Designing a nanobody against a Microbacterium DUF4913 protein

The target is a DUF4913 domain-containing protein from an unclassified Microbacterium, possibly just one domain of it: MSDYDDETPDEPEVETYYPNVYMWVEHWLLPHWKRDLSPARWDARWWEYTEVLSRFEALWRAWEFLRLEGPTGMAVFFRDYLDTAMPIITASDGPFWRVEKVSRTRTLPEQWPSELPSPEDMPDLV

The starting binder is a 125-residue nanobody: QVQLVETGGGLVQAGGSLRLSCAASGSWFQYLNIAWFRQAPGTEREFVALIRKSGGTNYADSVKGRFVISRDNDKNMAYLQMNSLKSEDTAIYYCGAIVALVVDPRVLPEDVDYWGQGTQVTVSS

In silico complex, binder last:
């Protein structure tokens, strides 16, 4: 006689609004970071850059916490986390330094591009 | 990108049944909430049913008790079993995927991040 039919948890670890950093970047971060791409260094496969993946993981976790912190939580997130980090991440001497700048004469996308990794490309996160 | 393809639509007599399938490409299905919507000519897309990534379900009042939504994460499939079909159920049925946590079960079309192309269901009287 086993009781683990009754032990199926419906209390997982804290549920996040987004399931992982990859979905958060594509579906929240980039829609909320509308900038001219031409002065920035950016790669749609950003998760191939270990520093960028680590920094976005940290930003995502801060976002998940701060979104629940009352009327000012998101104001703190923008001011203290996002607005501070993005110039560093996308700087010409930052982790994307090998990425060529986009020419100003090209049509620039409204949203910065992002790809989702395949299972073989995903690092083990936890 | 996540791609969704619906199958199983067709012509059916009133009182009959159909099962719609929603196949997801890629490895992301287990992270997605799945909703079915439908659209009759001259109307907006309306919510039909939701299954969360956790397995929780919700239905529009108009289909409750007649439709059953389910998912099979191993096959990257969601299903909509439609029983006791009525002429009012005639519509194009769309599978939609929602990345964010679904707190309010009344899902709107603008909450959907990825759409399928739709499958026609026609219920003849």
């Amino acid at each position: 006689m086993s009781d683990y039919d009754d032990e199926t948890p419906d209390e997982p670890e804290v549920e996040t609004y987004y399931p992982n950093v990859y979905m958060w970047v594509e579906h929240w971060l980039l829609p909320h970071w509308k900038r001219d791409l031409s002065p920035a260094r950016w790669d749609a496969r950003w998760w191939e850059y270990t520093e960028v993946l680590s920094r976005f993981e940290a930003l995502w976790r801060a976002w998940e916490f701060l979104r629940l912190e009352g009327p000012t939580g998101m104001a703190v997130f923008f001011r203290d986390y996002l607005d501070t980090a993005m110039p560093i991440i996308t700087a010409s001497d930052g982790p994307f330094w090998r990425v060529e700048k986009v020419s100003r004469t090209r049509t620039l996308p409204e949203q910065w591009p992002s790809e989702l990794p395949s299972p073989e490309d995903m690092p083990d996160l936890v | 990108q996540v791609q969704l393809v619906e199958t199983g639509g067709g012509l059916v007599q009133a009182g009959g049944s159909l099962r719609l399938s929603c196949a997801a490409s890629g490895s992301w299905f287990q992270y997605l909430n799945i909703a079915w919507f439908r659209q009759a000519p001259g109307t907006e897309r309306e919510f039909v049913a939701l299954i969360r990534k956790s397995g929780g379900t919700n239905y529009a009042d108009s289909v409750k008790g007649r439709f059953v939504i389910s998912r099979d994460n191993d096959k990257n499939m969601a299903y909509l079993q439609m029983n006791s079909l009525k002429s009012e159920d005639t519509a194009i049925y769309y599978c939609g995927a929602i990345v964010a946590l679904v707190v309010d079960p009344r899902v709107l079309p603008e909450d959907v991040d990825y759409w399928g192309q739709g499958t026609q269901v026609t219920v003849s009287s």

The site combines two target loops, around Tyr17 and Pro119, with helical residues including Met23 and His27. The binder reaches it mainly through its CDR1 and CDR3 loops. Numbering is sequential along each chain and follows no antibody scheme.

Every structure and binding effect here is computed rather than measured. Each trial mutates the reference, meaning the best design so far. Mutated residues always belong to the binder, and the partners they touch belong to the target.

Trial 1 makes Ser27Glu and Tyr31Asn in CDR1, and Leu101Asn in CDR3. Ser27 rests on Pro119 and Tyr31 on Pro19, while Leu101 lies against Glu15 and Tyr17, forming a backbone-to-backbone hydrogen bond with the latter. Here the mutations lower predicted binding. Only the Glu15 contact disappears, but the new polar side chains may suit proline and tyrosine rings poorly.

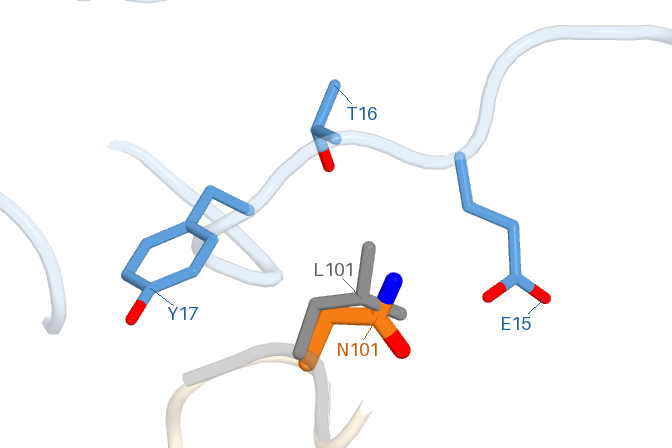
Leu101Asn beside target Glu15, Thr16 and Tyr17, with the old side chain gray, the new one orange and target residues blue. Throughout, dashed lines are the polar contacts of just the one model drawn; only those that persist from model to model count as bonds in the text.

Trial 2 tries Tyr31Arg over Pro19 and Leu101Phe beside Glu15 and Tyr17. Relative to the reference, the pair makes a much poorer predicted binder. No reliable complex emerges, so a charge against proline and crowding near Tyr17 are only possible causes.

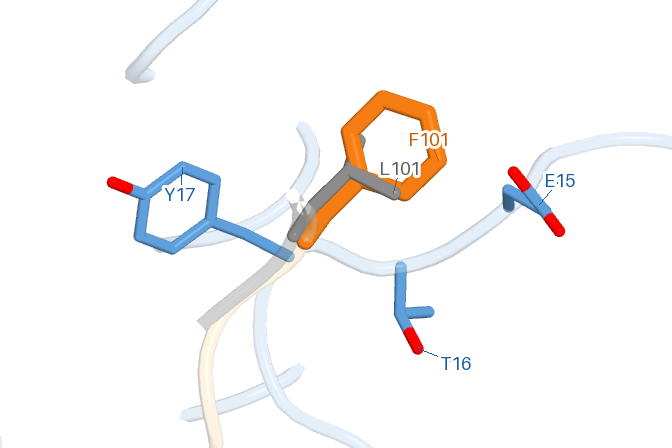
Leu101Phe with target Glu15, Thr16 and Tyr17.

Trial 3 combines Ala100Ser, Asp113Leu and Tyr114His in CDR3. Ala100 touches Tyr17, the other two touch His27, and Tyr114 also hydrogen-bonds to it. The variant is expected to be far less able to bind. Its placement is uncertain, perhaps because both ends of the CDR3 contact surface change together.

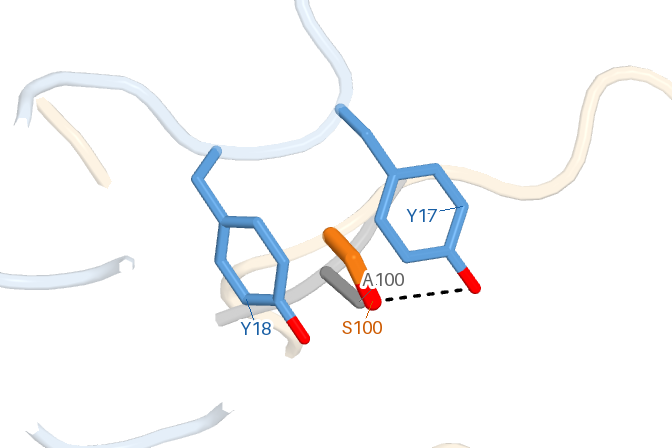
Ala100Ser near target Tyr17 and Tyr18.

Trial 4 brings Tyr31Thr, Val99Leu and Leu101Trp. Tyr31 meets Pro19, Leu101 meets Glu15 and Tyr17, and Val99 nestles among Tyr18, Pro19, Met23 and His27. Here predicted binding falls sharply. There is no dependable pose to inspect, though the larger CDR3 side chains may not fit.

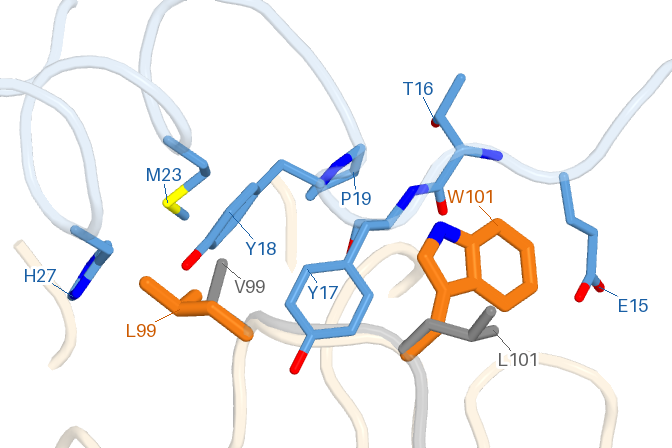
Leu101Trp and Val99Leu laid onto the earlier design's pose, with target residues including Tyr17, Tyr18, Met23 and His27.

Trial 5 makes Ser27Arg at Pro119, Tyr31Phe at Pro19 and Val107Thr at a CDR3 position without lasting target contact. Compared with the reference, this is a far poorer binder in the model. It finds no convincing placement, leaving the cause unresolved.

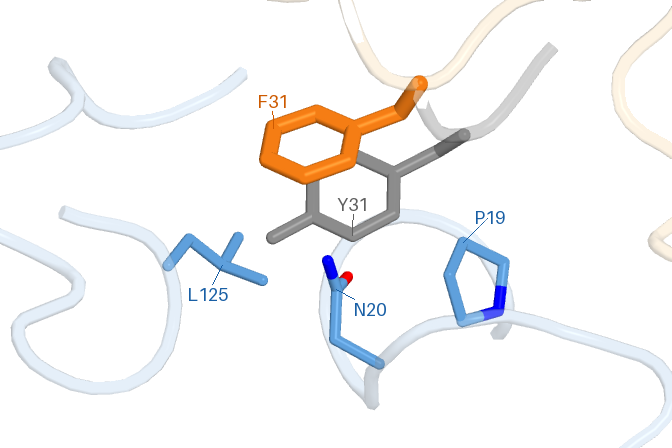
Tyr31Phe with target Pro19, Asn20 and Leu125.

Trial 6 tries Ser27Tyr, Tyr31Thr and Lys53Arg. Ser27 contacts Pro119 and Tyr31 contacts Pro19, which Lys53 in CDR2 only grazes. The variant is predicted to be better able to bind, and becomes the reference.

Tyr27 hydrogen-bonds to Asn20 and lies against Met23 and Leu116, using both its hydroxyl and its ring. Thr31 still meets Pro19. Arg53 does too, while forming a salt bridge with Glu15 and a hydrogen bond to the Thr16 backbone, a double role suited to its broad charged tip. The binder's Trp28 leaves Tyr22, Met23 and Leu116 for Ser118 and Pro119, and its Gln1 gains Glu115. The new polar bonds plausibly help, though no mutation is tested alone.

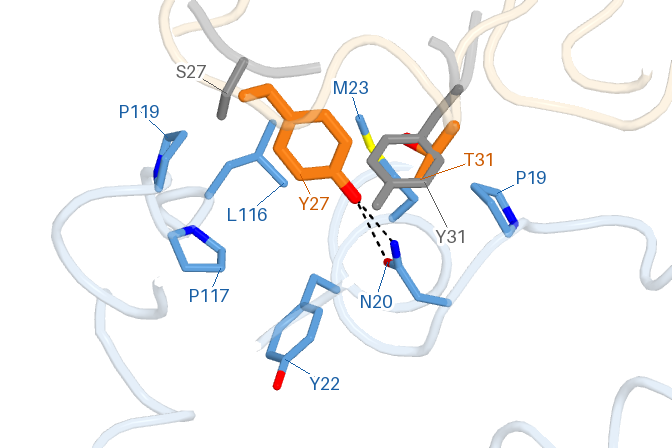
Ser27Tyr and Tyr31Thr with target residues including Pro19, Asn20, Met23 and Leu116.

Trial 7 pairs Arg53Asn with Leu101Gln. Arg53 holds Glu15, Thr16 and Pro19, and Leu101 touches Glu15 and Tyr17. Here the pair reduces computed binding. Gln101 keeps only Tyr17, backbone bond included, while Asn53 makes no lasting contact. It is probably too short, and has no charge to offer Glu15.

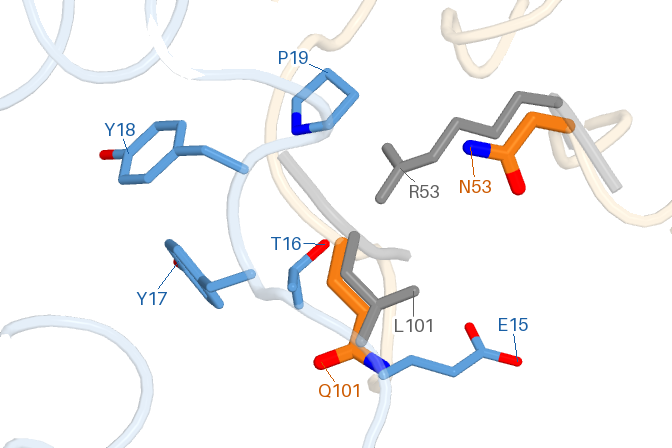
Leu101Gln and Arg53Asn along target residues Glu15 to Pro19.

Trial 8 makes Ala100Ser beside Tyr17 and Tyr114Ser at the hydrogen bond to His27. Relative to the reference, the result is a poorer predicted binder. Ser100 still touches Tyr17, but Ser114 falls short of His27, and the binder's Gln1 loses Glu115. The missing ring and hydrogen bond at 114 are a likely cost.

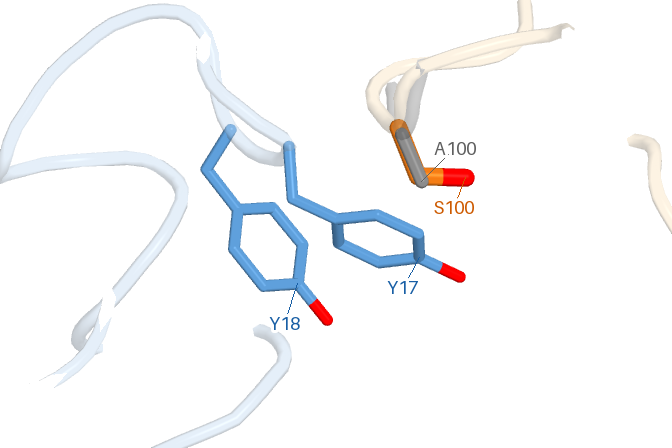
Ala100Ser beside target Tyr17 and Tyr18.

Trial 9 combines Gln30Asp, Leu32Val and Asp113Arg. In CDR1, Gln30 touches Val126 and Leu32 brushes Met23, while Asp113 rests on His27. The variant is expected to be less able to bind. Val32 and Arg113 keep their partners, but Asp30 loses Val126 and the binder's Gln1 releases Glu115 and Leu116. Its Tyr27 gains Pro119 and its Trp28 regains Tyr22 and Met23, apparently without making up the loss.

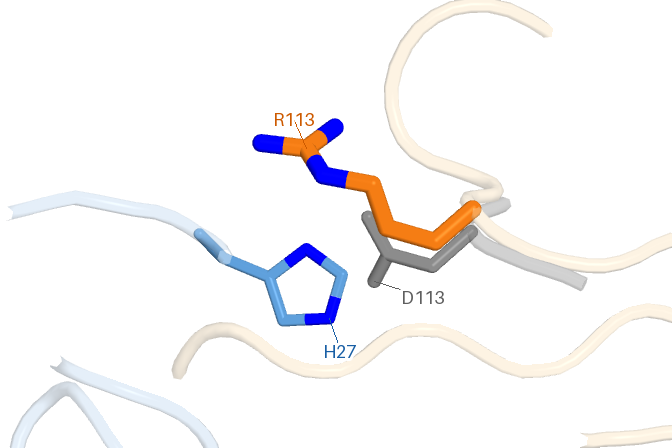
Asp113Arg next to target His27.

Trial 10 tries Leu32Ile at the edge of Met23 and Tyr114Leu against His27. Here modelled binding drops steeply. No trustworthy pose results, but leucine's side chain cannot replace tyrosine's hydrogen bond, which may contribute.

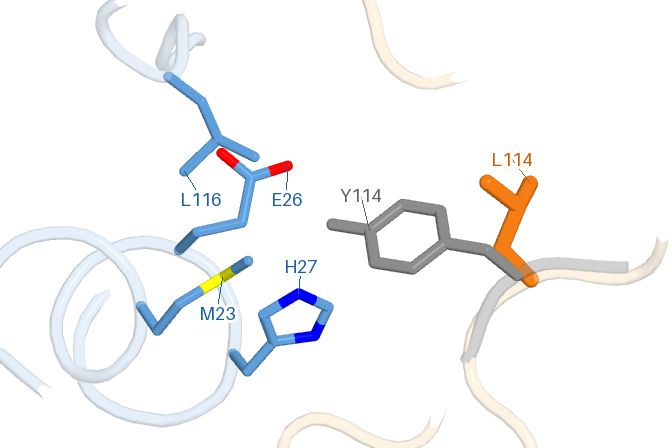
Tyr114Leu laid onto the earlier design's pose, with target Met23, Glu26, His27 and Leu116.

Trial 11 makes Arg53Val at the Glu15 salt bridge and Ala100Ile against Tyr17. Set against the reference, this is a much poorer predicted binder. The complex is too uncertain to read, although valine cannot form a salt bridge and isoleucine may crowd Tyr17.

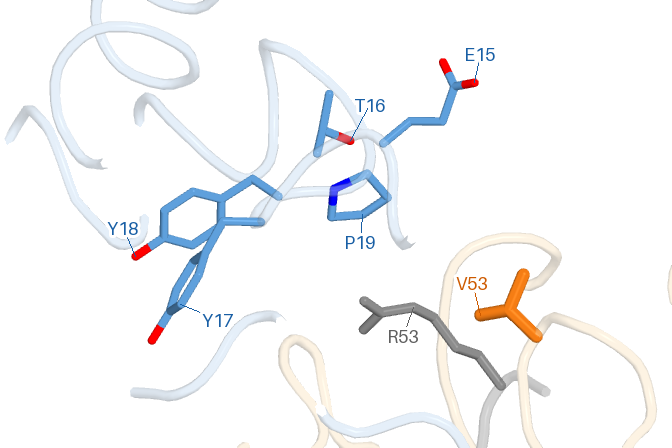
Arg53Val with target residues Glu15 to Pro19.

Trial 12 changes the same two positions, facing Glu15 and Tyr17, with Arg53Ser and Ala100Ser, and adds Val102Ile where there is no steady contact. The variant is predicted to be much less able to bind. Ser100 touches Tyr17 and Tyr18, Ile102 stays unengaged, and Ser53 loses all of arginine's partners. The binder's Leu101 also leaves Glu15. A weaker hold on this target loop seems likely.

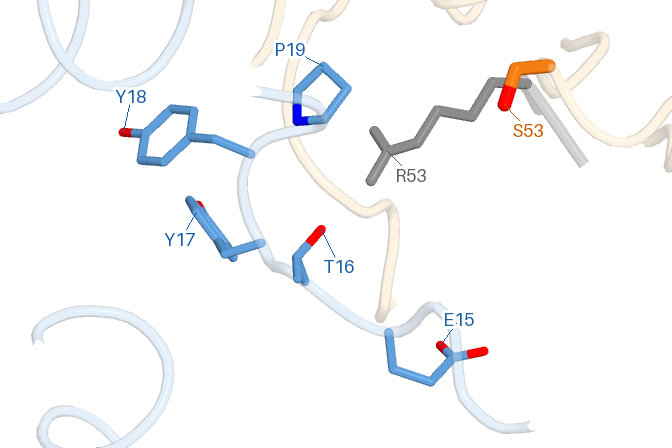
Arg53Ser with target residues Glu15 to Pro19.

Trial 13 pairs Trp28Val with Gln30Phe. Trp28 spreads over Pro117, Ser118, Pro119, Met122, Leu125 and Val126, the last also touched by Gln30. Here computed binding falls heavily. The binder shifts, Val28 reaches only Leu125, Phe30 finds no stable partner, and Gln1 loses Glu115 and Leu116. Valine is presumably too small to cover this largely nonpolar patch.

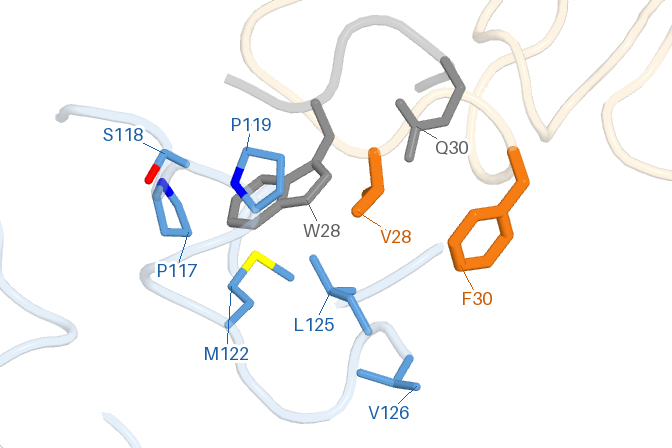
Trp28Val and Gln30Phe with target residues including Pro119, Met122, Leu125 and Val126.

Trial 14 makes Trp28Tyr on that patch and Arg53Ser at the Glu15 salt bridge. Relative to the reference, the pair gives a far poorer modelled binder. Tyr28 touches only Met23, and Ser53 is disengaged. The binder's Tyr27 gains Pro119 but loses its Asn20 bond, while its Gln1 loses Glu115 and a bond to the Leu116 backbone. A smaller aromatic ring seems not to replace tryptophan, though the lost arginine confounds the comparison.

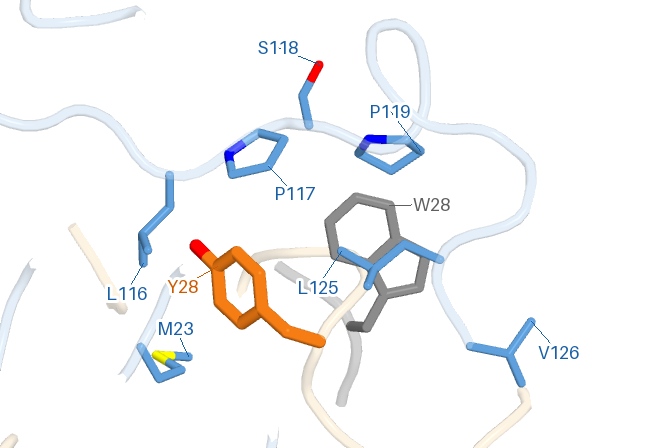
Trp28Tyr with target residues including Met23, Pro117, Pro119 and Leu125.

Trial 15 tries Tyr27Phe, Arg53Lys and Ala100Leu. Tyr27 bonds to Asn20, Arg53 to Glu15 and Thr16, and Ala100 touches Tyr17. The variant is expected to be far less able to bind. No credible pose appears. The missing hydroxyl, lysine's narrower tip and extra bulk at 100 could each matter.

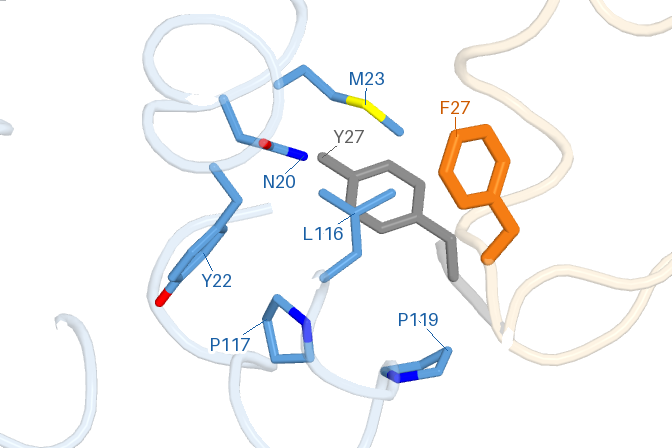
Tyr27Phe with target residues including Asn20, Met23 and Leu116.

Trial 16 combines Leu101Val, beside Glu15 and Tyr17, with Asp113Asn and Tyr114His, both against His27. Here predicted binding declines. Val101 and Asn113 preserve their contacts, but His114 only skims His27 and the binder's Gln1 loses Glu115. Histidine may be too short to make tyrosine's hydrogen bond.

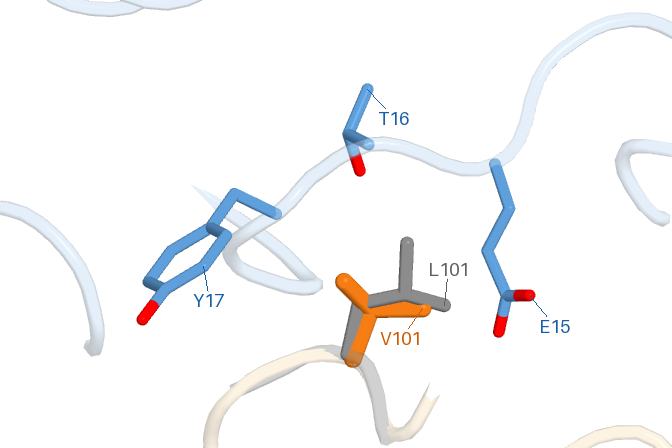
Leu101Val with target Glu15, Thr16 and Tyr17.

Trial 17 makes Gly26Arg and Leu101Ala. Gly26 in CDR1 grazes Pro117, Ser118 and Pro119, and Leu101 touches Glu15 and Tyr17. Relative to the reference, the pair makes a better predicted binder, and both mutations are kept. Arg26 remains peripheral, while Ala101 gives up Glu15 but retains Tyr17 and the backbone bond. The contacts do not explain the gain, though they suggest that leucine's bulk is dispensable.

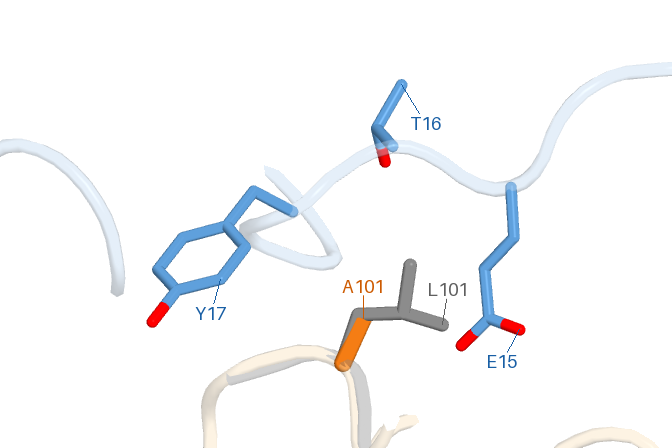
Leu101Ala with target Glu15, Thr16 and Tyr17.

The best design overall carries Gly26Arg, Ser27Tyr, Tyr31Thr, Lys53Arg and Leu101Ala. It is predicted to bind far better than the start, with a confidently modelled interface.

Its sequence is: QVQLVETGGGLVQAGGSLRLSCAASRYWFQTLNIAWFRQAPGTEREFVALIRRSGGTNYADSVKGRFVISRDNDKNMAYLQMNSLKSEDTAIYYCGAIVAAVVDPRVLPEDVDYWGQGTQVTVSS

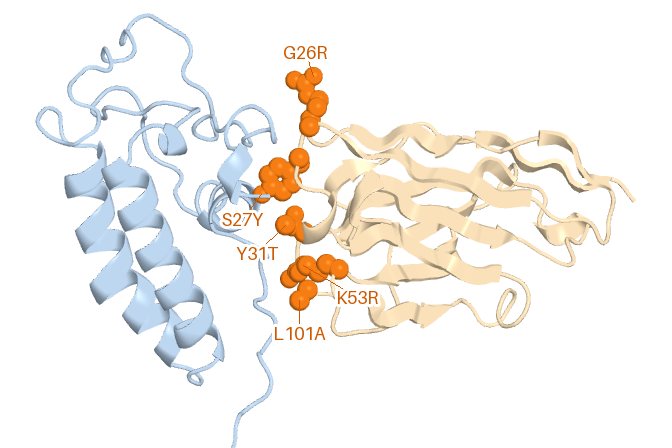
The final complex, with the target pale blue, the binder pale orange and side chains that differ from the start as orange spheres.

For this target, the predictions favor large aromatics in the binder's CDR1: Trp28 across the patch from Pro117 to Val126, and Tyr27 against Met23 and Leu116 with its hydroxyl reaching Asn20. Beside the target's Pro19 they favor Thr31 and Arg53, the latter long and positively charged enough to engage Glu15 and the Thr16 backbone.

In CDR3, they favor compact nonpolar residues: Val99 against Tyr18, Met23 and His27, and Ala100 and Ala101 along Tyr17, with the backbone hydrogen bond intact. The target's His27 is best served by Asp113 and a hydrogen-bonding Tyr114.

The predictions argue against adding bulk at binder positions 99 to 101, shrinking Trp28 or Arg53, and replacing Tyr27 or Tyr114. Since every trial changes several residues, these single-position preferences remain inferences.